Designing a minibinder against a ROK family protein

A methionine sits in the loop at the very start of our target, a ROK family protein from Lactobacillus amylolyticus. Our starting binder, a helical protein of 86 residues, lays a pair of phenylalanines against it. Every structure and outcome here comes from computational prediction, and no binding has been tested experimentally.

The target: MIVIFMKTDYLAIDVGGTNIKYGILDHSGILLFNDKVPSNCHCLDEFYQILDKIIRLNLKRIKGIAVSVPGKVDVRTGTVYFGGALPFLNGATIKKILENKYHILVGVENDGKSAALAELWLRITK

The starting binder: NVSPEDKATDAKLKKMYKQLMRRERAALKDPKDIPAAVAAFKAYFELAYARFVKRIRDAPKSERKRIDAELMELYDFNEDFFKKMN

A model of the two together, with the target as the first chain:
């Protein structure tokens, strides 16, 4: 029996102090559309709840997630060691948590521009 | 405002969809027909996806979320097809 499941797109999430912005990119890394939600979170649990709403709406179509956070990240492990404007992110293992929950490749990087997020996509999907 | 190339793609998609439905029905009755249905689905999905992406890129920004909602129906079809072939 042959199983086929077509996932073609990527989800970019740009976490800011005021807004969490997100966009869907096609298989070539070109932005299809974007939107934003308020960063109305005061702890990790609320942060992950906001991300969960964004991610679950798009799970059928995405094969990777890139997250840009304020502050400083060990990009190899996807761990935030300084959360900047969102201090509750200190020590957060965002890559590990999200990969375990959604079974999808996740990259985490410092504050990035759209071009940097697109380049991250290409790296994590090979 | 649909280009001649896009009209041709839409017509091809309509024909491919009819064939896919026939092959899906055959595969539901006889597992030997599953490979043909999967091949037809893959070909249909790839062209339909490319057409949707072009529609989104050609559209004003205000319309892109609406067109993307239509593209989500293609992913729903993908999930449903996957279930039926297992």

Binder helices 2 and 3 face the target's opening loop, its strand residues L32 and F33, and its basic pair K60 and R61. Each round makes substitutions in the template, the best design so far. Residues belong to the binder unless assigned to the target.

Round 1. We begin with F52->L + D68->N + Y75->F + N78->Q. F52 has no steady contact. On helix 3, D68 touches target F33 and pairs with target R61, Y75 hydrogen-bonds to target T8 and D9, and N78 bonds to the backbone of target M6. The set is predicted to be beneficial and becomes the template. N68 now hydrogen-bonds to target R61, while F75 gives up the hydroxyl's bonds but still lies against target K60 and R61. The longer Q78 keeps the backbone bond and also reaches target F5. That added packing may offset the lost polar contacts, which include K65's salt bridge to target D35.

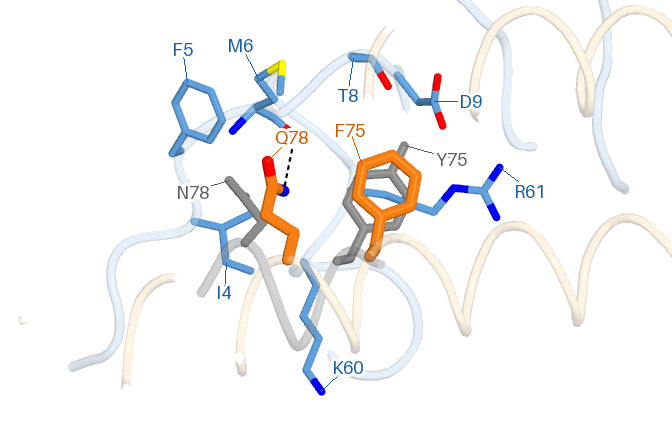
Y75->F and N78->Q near target F5, M6, T8, D9, K60 and R61, with old side chains gray, new ones orange and target residues blue. Dashes in these pictures mark polar contacts in a single prediction; the text goes by what most predictions agree on, which may be fewer bonds.

Round 2. Next comes E46->D + Y49->F + E79->A + F82->P. E46 has no steady partner, Y49 hydrogen-bonds to target D9, E79 forms a salt bridge with target K60, and F82 rests on target F5. This is predicted to be strongly deleterious, with no reliable binding pose. Phenylalanine cannot make tyrosine's hydrogen bond, and proline may distort helix 3.

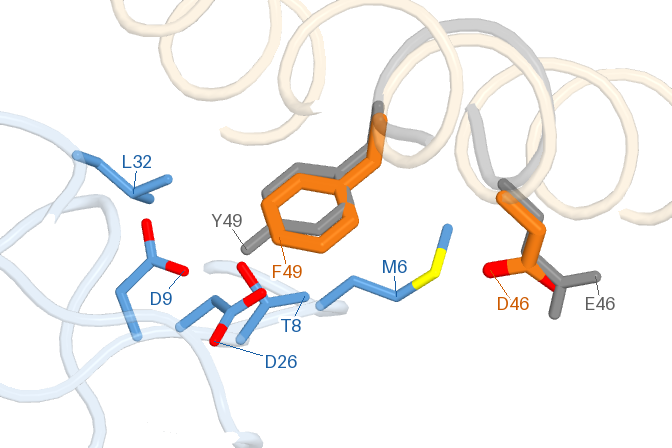
Y49->F and E46->D, laid onto the template's pose, near target M6, T8 and D9.

Round 3. Q19->E + N68->D + Q78->N changes a non-contacting position on helix 1 and restores two starting residues. N68 currently bonds to target R61, and Q78 meets target F5 and M6. The prediction is sharply deleterious, and the binder's placement becomes uncertain. The restored residues both sat at the starting interface, so their effect may depend on the rest of the sequence.

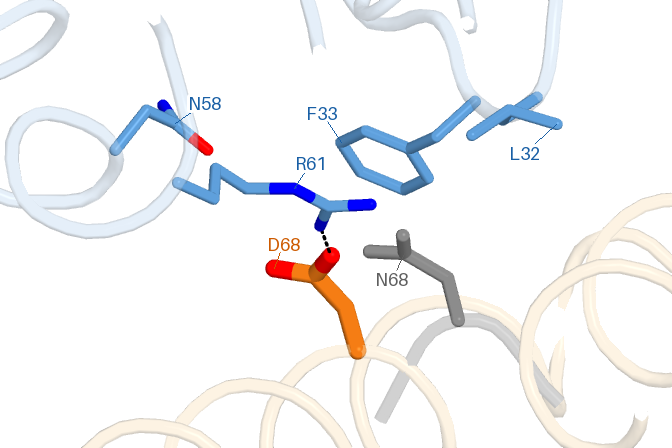
N68->D near target F33 and R61.

Round 4. Consider K65->R + E79->K, where K65 lies on target F33 and E79 pairs with target K60. The pair is predicted to be neutral, so the template stays. R65 gains a salt bridge to target D35. K79 loses its own but contacts target F5, and M72 picks up target L57 and K60. Gains and losses may cancel.

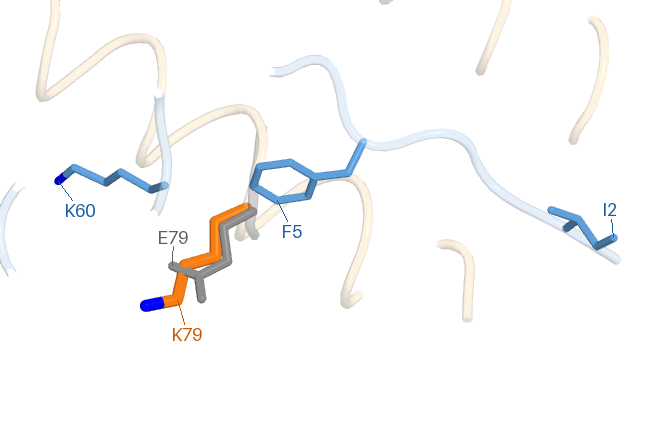
E79->K near target F5 and K60.

Round 5. In K42->L + N68->A, K42 of helix 2 leans on target M6, while N68 engages target F33 and R61. The result is predicted to be highly deleterious, and no convincing complex emerges. Alanine cannot hydrogen-bond through its side chain, and branched leucine may fit the methionine less well than lysine's flexible stem.

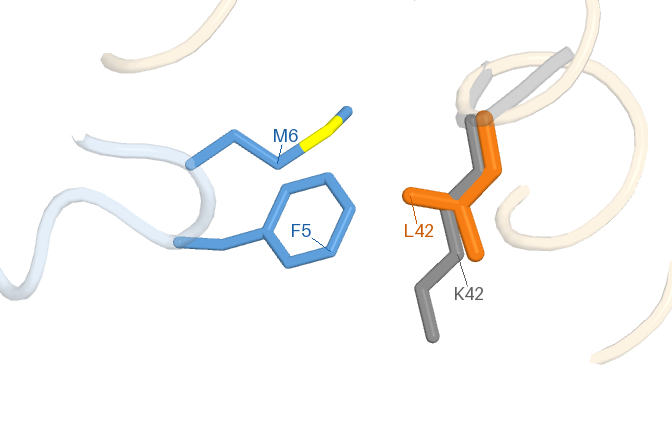
K42->L, overlaid on the template's pose, near target F5 and M6.

Round 6. Now take K42->W + R64->M + F75->G. K42 contacts target M6, R64 grazes target L32, and F75 covers target K60 and R61. A large deleterious effect is predicted, without a dependable pose. Glycine removes the ring's packing surface and tends to loosen helices, while tryptophan may crowd the target loop.

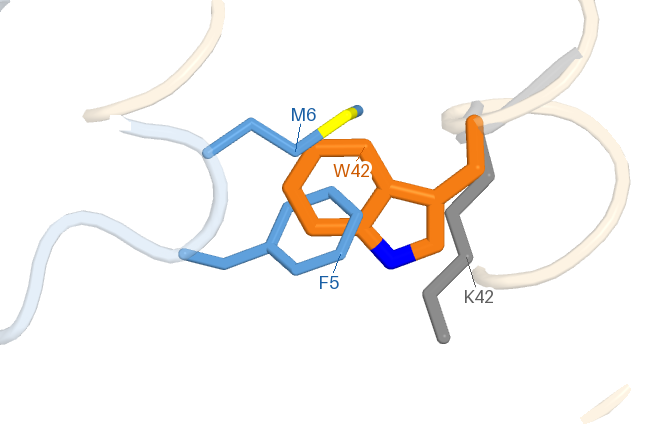
K42->W, placed on the template's pose, near target F5 and M6.

Round 7. R57->P + E79->L + F82->Y alters residues that meet target I30, K60 and F5, respectively. These substitutions are predicted to be severely deleterious, leaving the docking unresolved. Proline is a plausible culprit, since it lacks the backbone hydrogen that helix 2 would use, but the other changes may contribute.

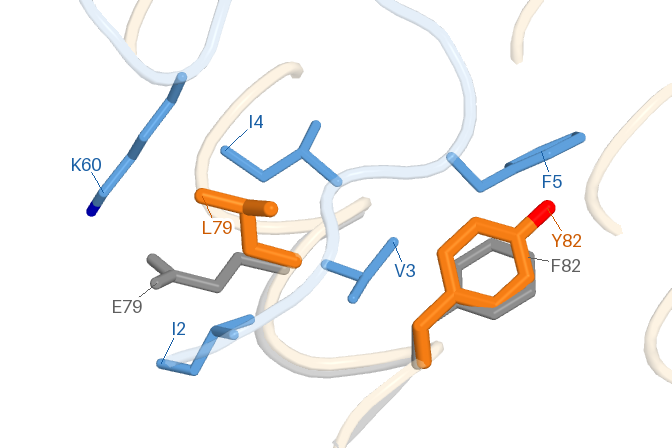
E79->L and F82->Y, set on the template's pose, near target V3, F5 and K60.

Round 8. We turn to K42->M + M72->D + F75->E. K42 sits against target M6, M72 against target R61, and F75 against target K60 and R61. The variant is predicted to be strongly deleterious. The binder adopts a different pose, with M42 on target L25 and neither new acid holding a steady contact. The basic pair apparently favors nonpolar cover for its long side chains here, even over opposite charges.

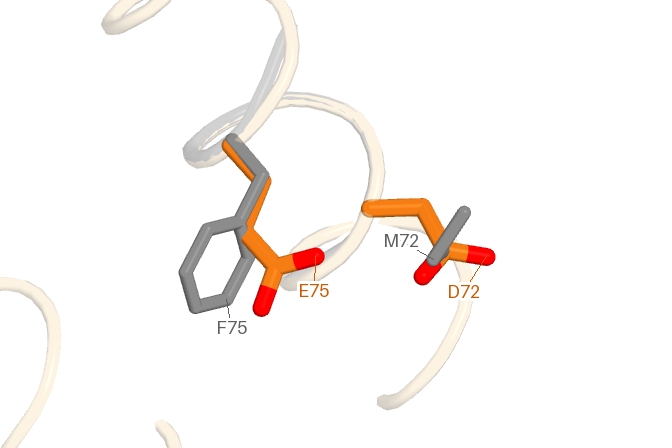
F75->E and M72->D, with the old binder laid onto the new pose and no target residue close enough to draw.

Round 9. With A11->G + N68->D, we change a helix 1 alanine that has no steady contact and the asparagine facing target F33 and R61. The predicted effect is heavily deleterious, and no pose can be trusted. D68 has now appeared in two such variants, which suggests the neutral amide suits this template better, although glycine could also weaken helix 1.

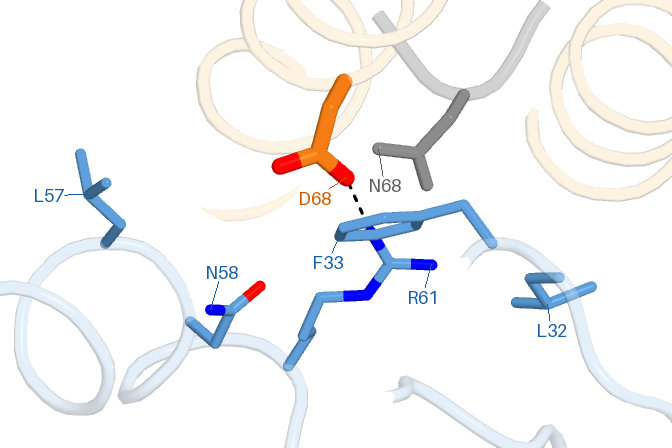
N68->D near target L32, F33 and R61.

Round 10. I56->V + K65->R concerns the target's strand, where I56 touches L32 and K65 touches F33. This pair is predicted to be beneficial, and we carry both forward. V56 still meets target L32, and R65 keeps its packing while forming a salt bridge to target D35. Arginine seems suited to spanning ring and acid. It made the same bridge in the neutral round 4, though, so its share of the gain is unclear.

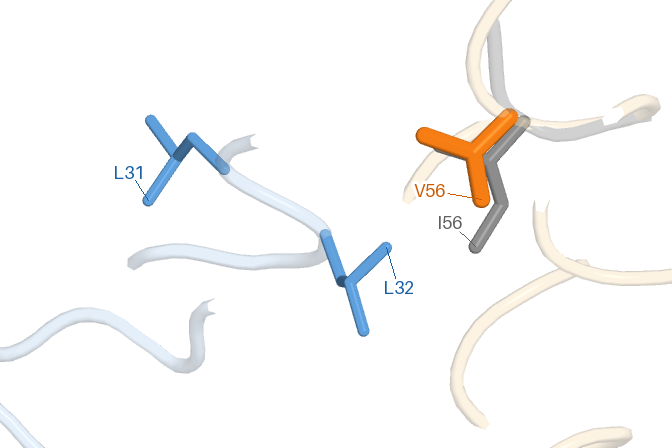
I56->V near target L31 and L32.

Round 11. In V53->S + R64->K, both outgoing residues rest on target L32, and R64 also reaches target F33. The change is predicted to be markedly deleterious. S53 only brushes the leucine, and K64 retains just the phenylalanine. R57 gains contact with target L32 and L71 with target R61, but these seem not to replace the valine's close nonpolar fit.

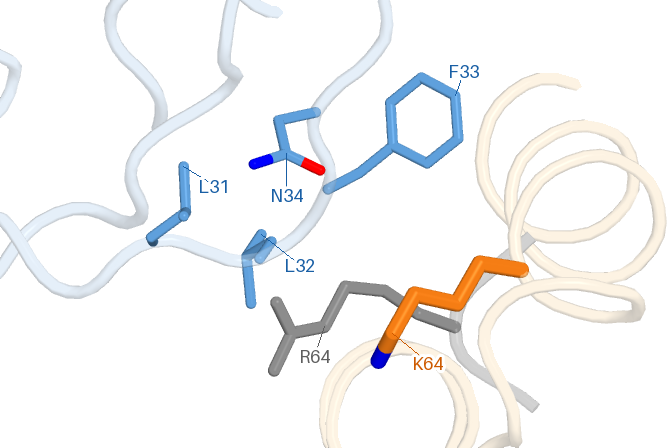
R64->K near target L32 and F33.

Round 12. Next is R22->E + P35->E + A40->S + Y49->K. Only Y49 has steady contacts, lying on target T8 and D9 and bonding to the latter. The combination is predicted to be strongly deleterious, with no credible pose. Lysine could in principle pair with the aspartate, but it lacks the ring that may position this contact. The other substitutions could also disturb the fold.

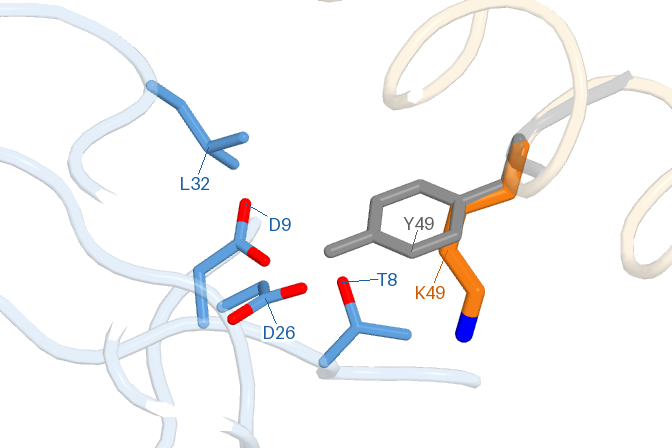
Y49->K, laid onto the template's pose, near target T8 and D9.

Round 13. Consider I34->M + F45->M + L71->E. I34 has no steady contact, F45 presses on target M6, and L71 skims target L32 and R61. A steeply deleterious outcome is predicted, and the complex is poorly defined. Losing an aromatic face against the methionine may matter, as may placing a charge beside the target's leucine.

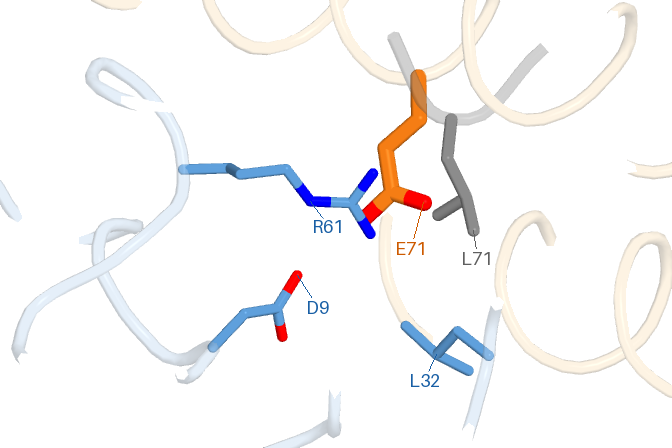
L71->E near target D9, L32 and R61.

Round 14. F45->Y + Y49->R + V56->F runs along helix 2, where the old residues meet target M6, target T8 and D9, and target L32, in that order. It is predicted to be highly deleterious, yielding no reliable placement. Again a positive charge does not appear to stand in for Y49, though the added bulk at 45 or 56 could be responsible.

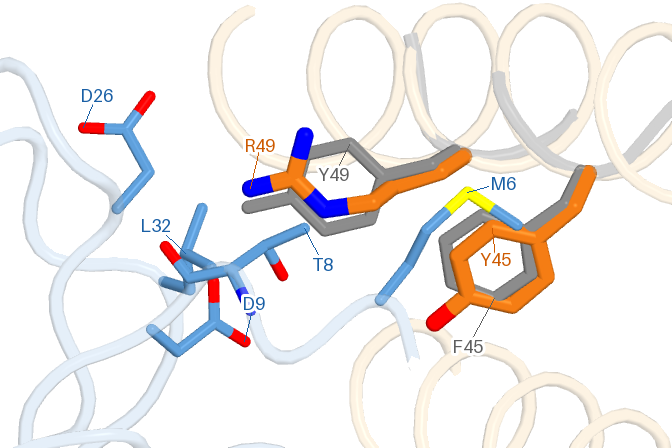
Y49->R and F45->Y, overlaid on the template's pose, near target M6, T8 and D9.

Round 15. F45->Y + E79->I changes the ring on target M6 and the acid paired with target K60. This is predicted to be severely deleterious, and the pose is again uncertain. A hydroxyl may be unwelcome beside the methionine, and isoleucine's branching near the backbone may suit helix 3 poorly.

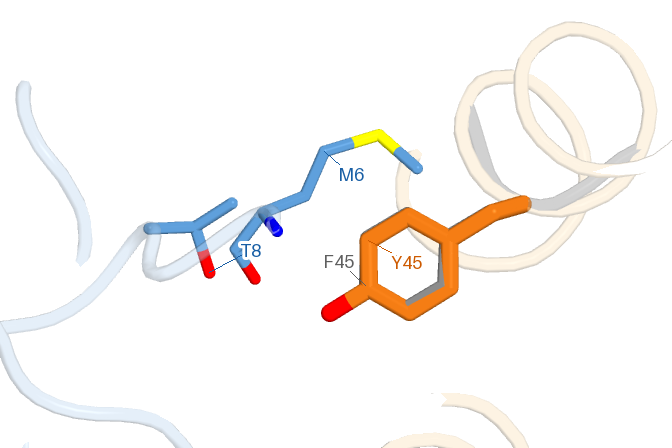
F45->Y, placed on the template's pose, near target M6 and T8.

Round 16. We come to D30->N + E46->K + R65->K + N68->D. D30 lies in a loop without steady contacts, and E46 grazes target M6. R65 and N68 share target F33 and bond to target D35 and R61, respectively. The set is predicted to be strongly deleterious, with no trustworthy docking. Reversing two adopted substitutions around the target's phenylalanine is a likely contributor.

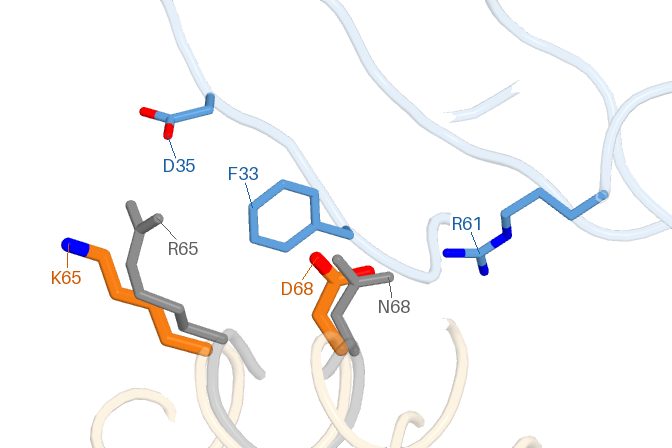
N68->D and R65->K, set on the template's pose, near target F33, D35 and R61.

Round 17. In Q78->E + E79->L, Q78 contacts target F5 and M6, and E79 pairs with target K60. The prediction is sharply deleterious. Yet E78 keeps the packing and the backbone bond, L79 meets target F5, and M72 gains target K60. The salt bridge is gone, but it also went in the neutral round 4, so the contacts do not explain this drop.

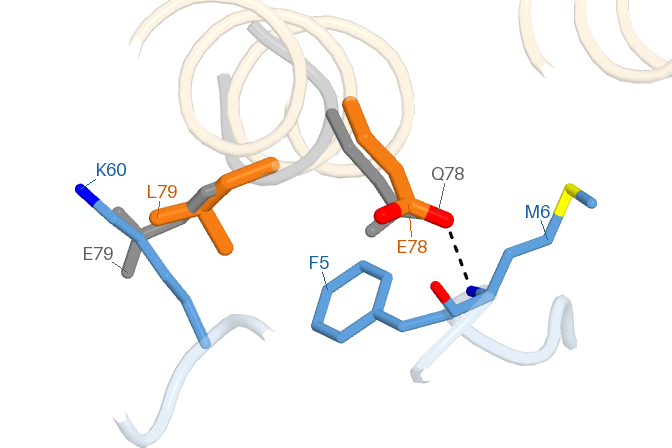
Q78->E and E79->L near target F5, M6 and K60.

Round 18. Take K29->A + E79->Y + F82->M. K29 on helix 1 has no steady contact, E79 pairs with target K60, and F82 rests on target F5. The trio is predicted to be beneficial and becomes the template. Y79 lies against both target F5 and K60, and flexible M82 reaches target V3 as well as F5. This broader packing may outweigh losing the salt bridge and the contacts of R64 and M72, though no substitution is tested alone.

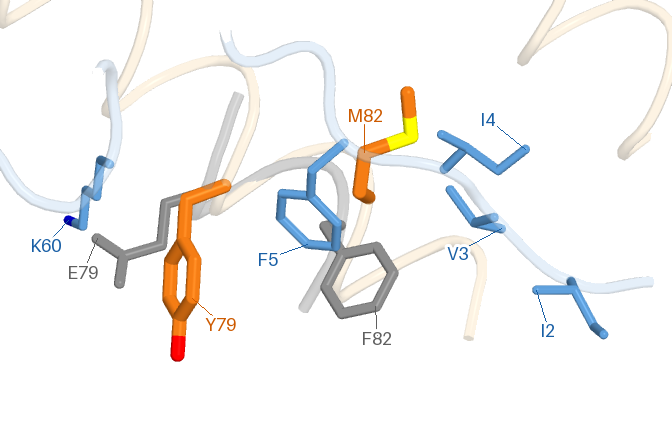
F82->M and E79->Y near target V3, F5 and K60.

The best design combines rounds 1, 10 and 18. It has a confidently modelled interface and is predicted to be far better than the start.

Its sequence: NVSPEDKATDAKLKKMYKQLMRRERAALADPKDIPAAVAAFKAYFELAYARLVKRVRDAPKSERRRINAELMELFDFQYDFMKKMN

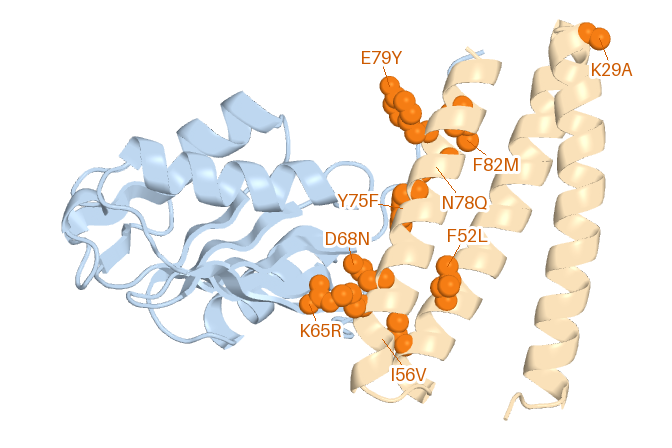
The whole final complex, with the target pale blue, the binder pale orange and side chains that differ from the start as orange spheres.

So what does this target want? At its opening loop, the predictions favor broad nonpolar cover: F41, F45 and the stem of K42 around target M6, Y79 and M82 over target F5, and I34, P35 and V38 against target M1. They also favor well-placed hydrogen bonds, from Q78 to the backbone of target M6 and from Y49 to target T8 and D9.

Along the strand, they favor compact valines at 53 and 56 on target L32. Beside target F33, they favor an arginine at 65 reaching target D35 and an asparagine at 68 bonding to target R61. The target's basic pair takes an aromatic ring at 75, with D76 supplying a salt bridge to target K60.

The predictions discourage acids at 68, 72 and 75, replacing F45 or Y49, small or aliphatic residues at 79, and new prolines or glycines within helices. Because substitutions always came in groups, each preference remains an inference. Overall, the predictions favor close packing with a few well-placed polar bonds over simply matching the target's charges.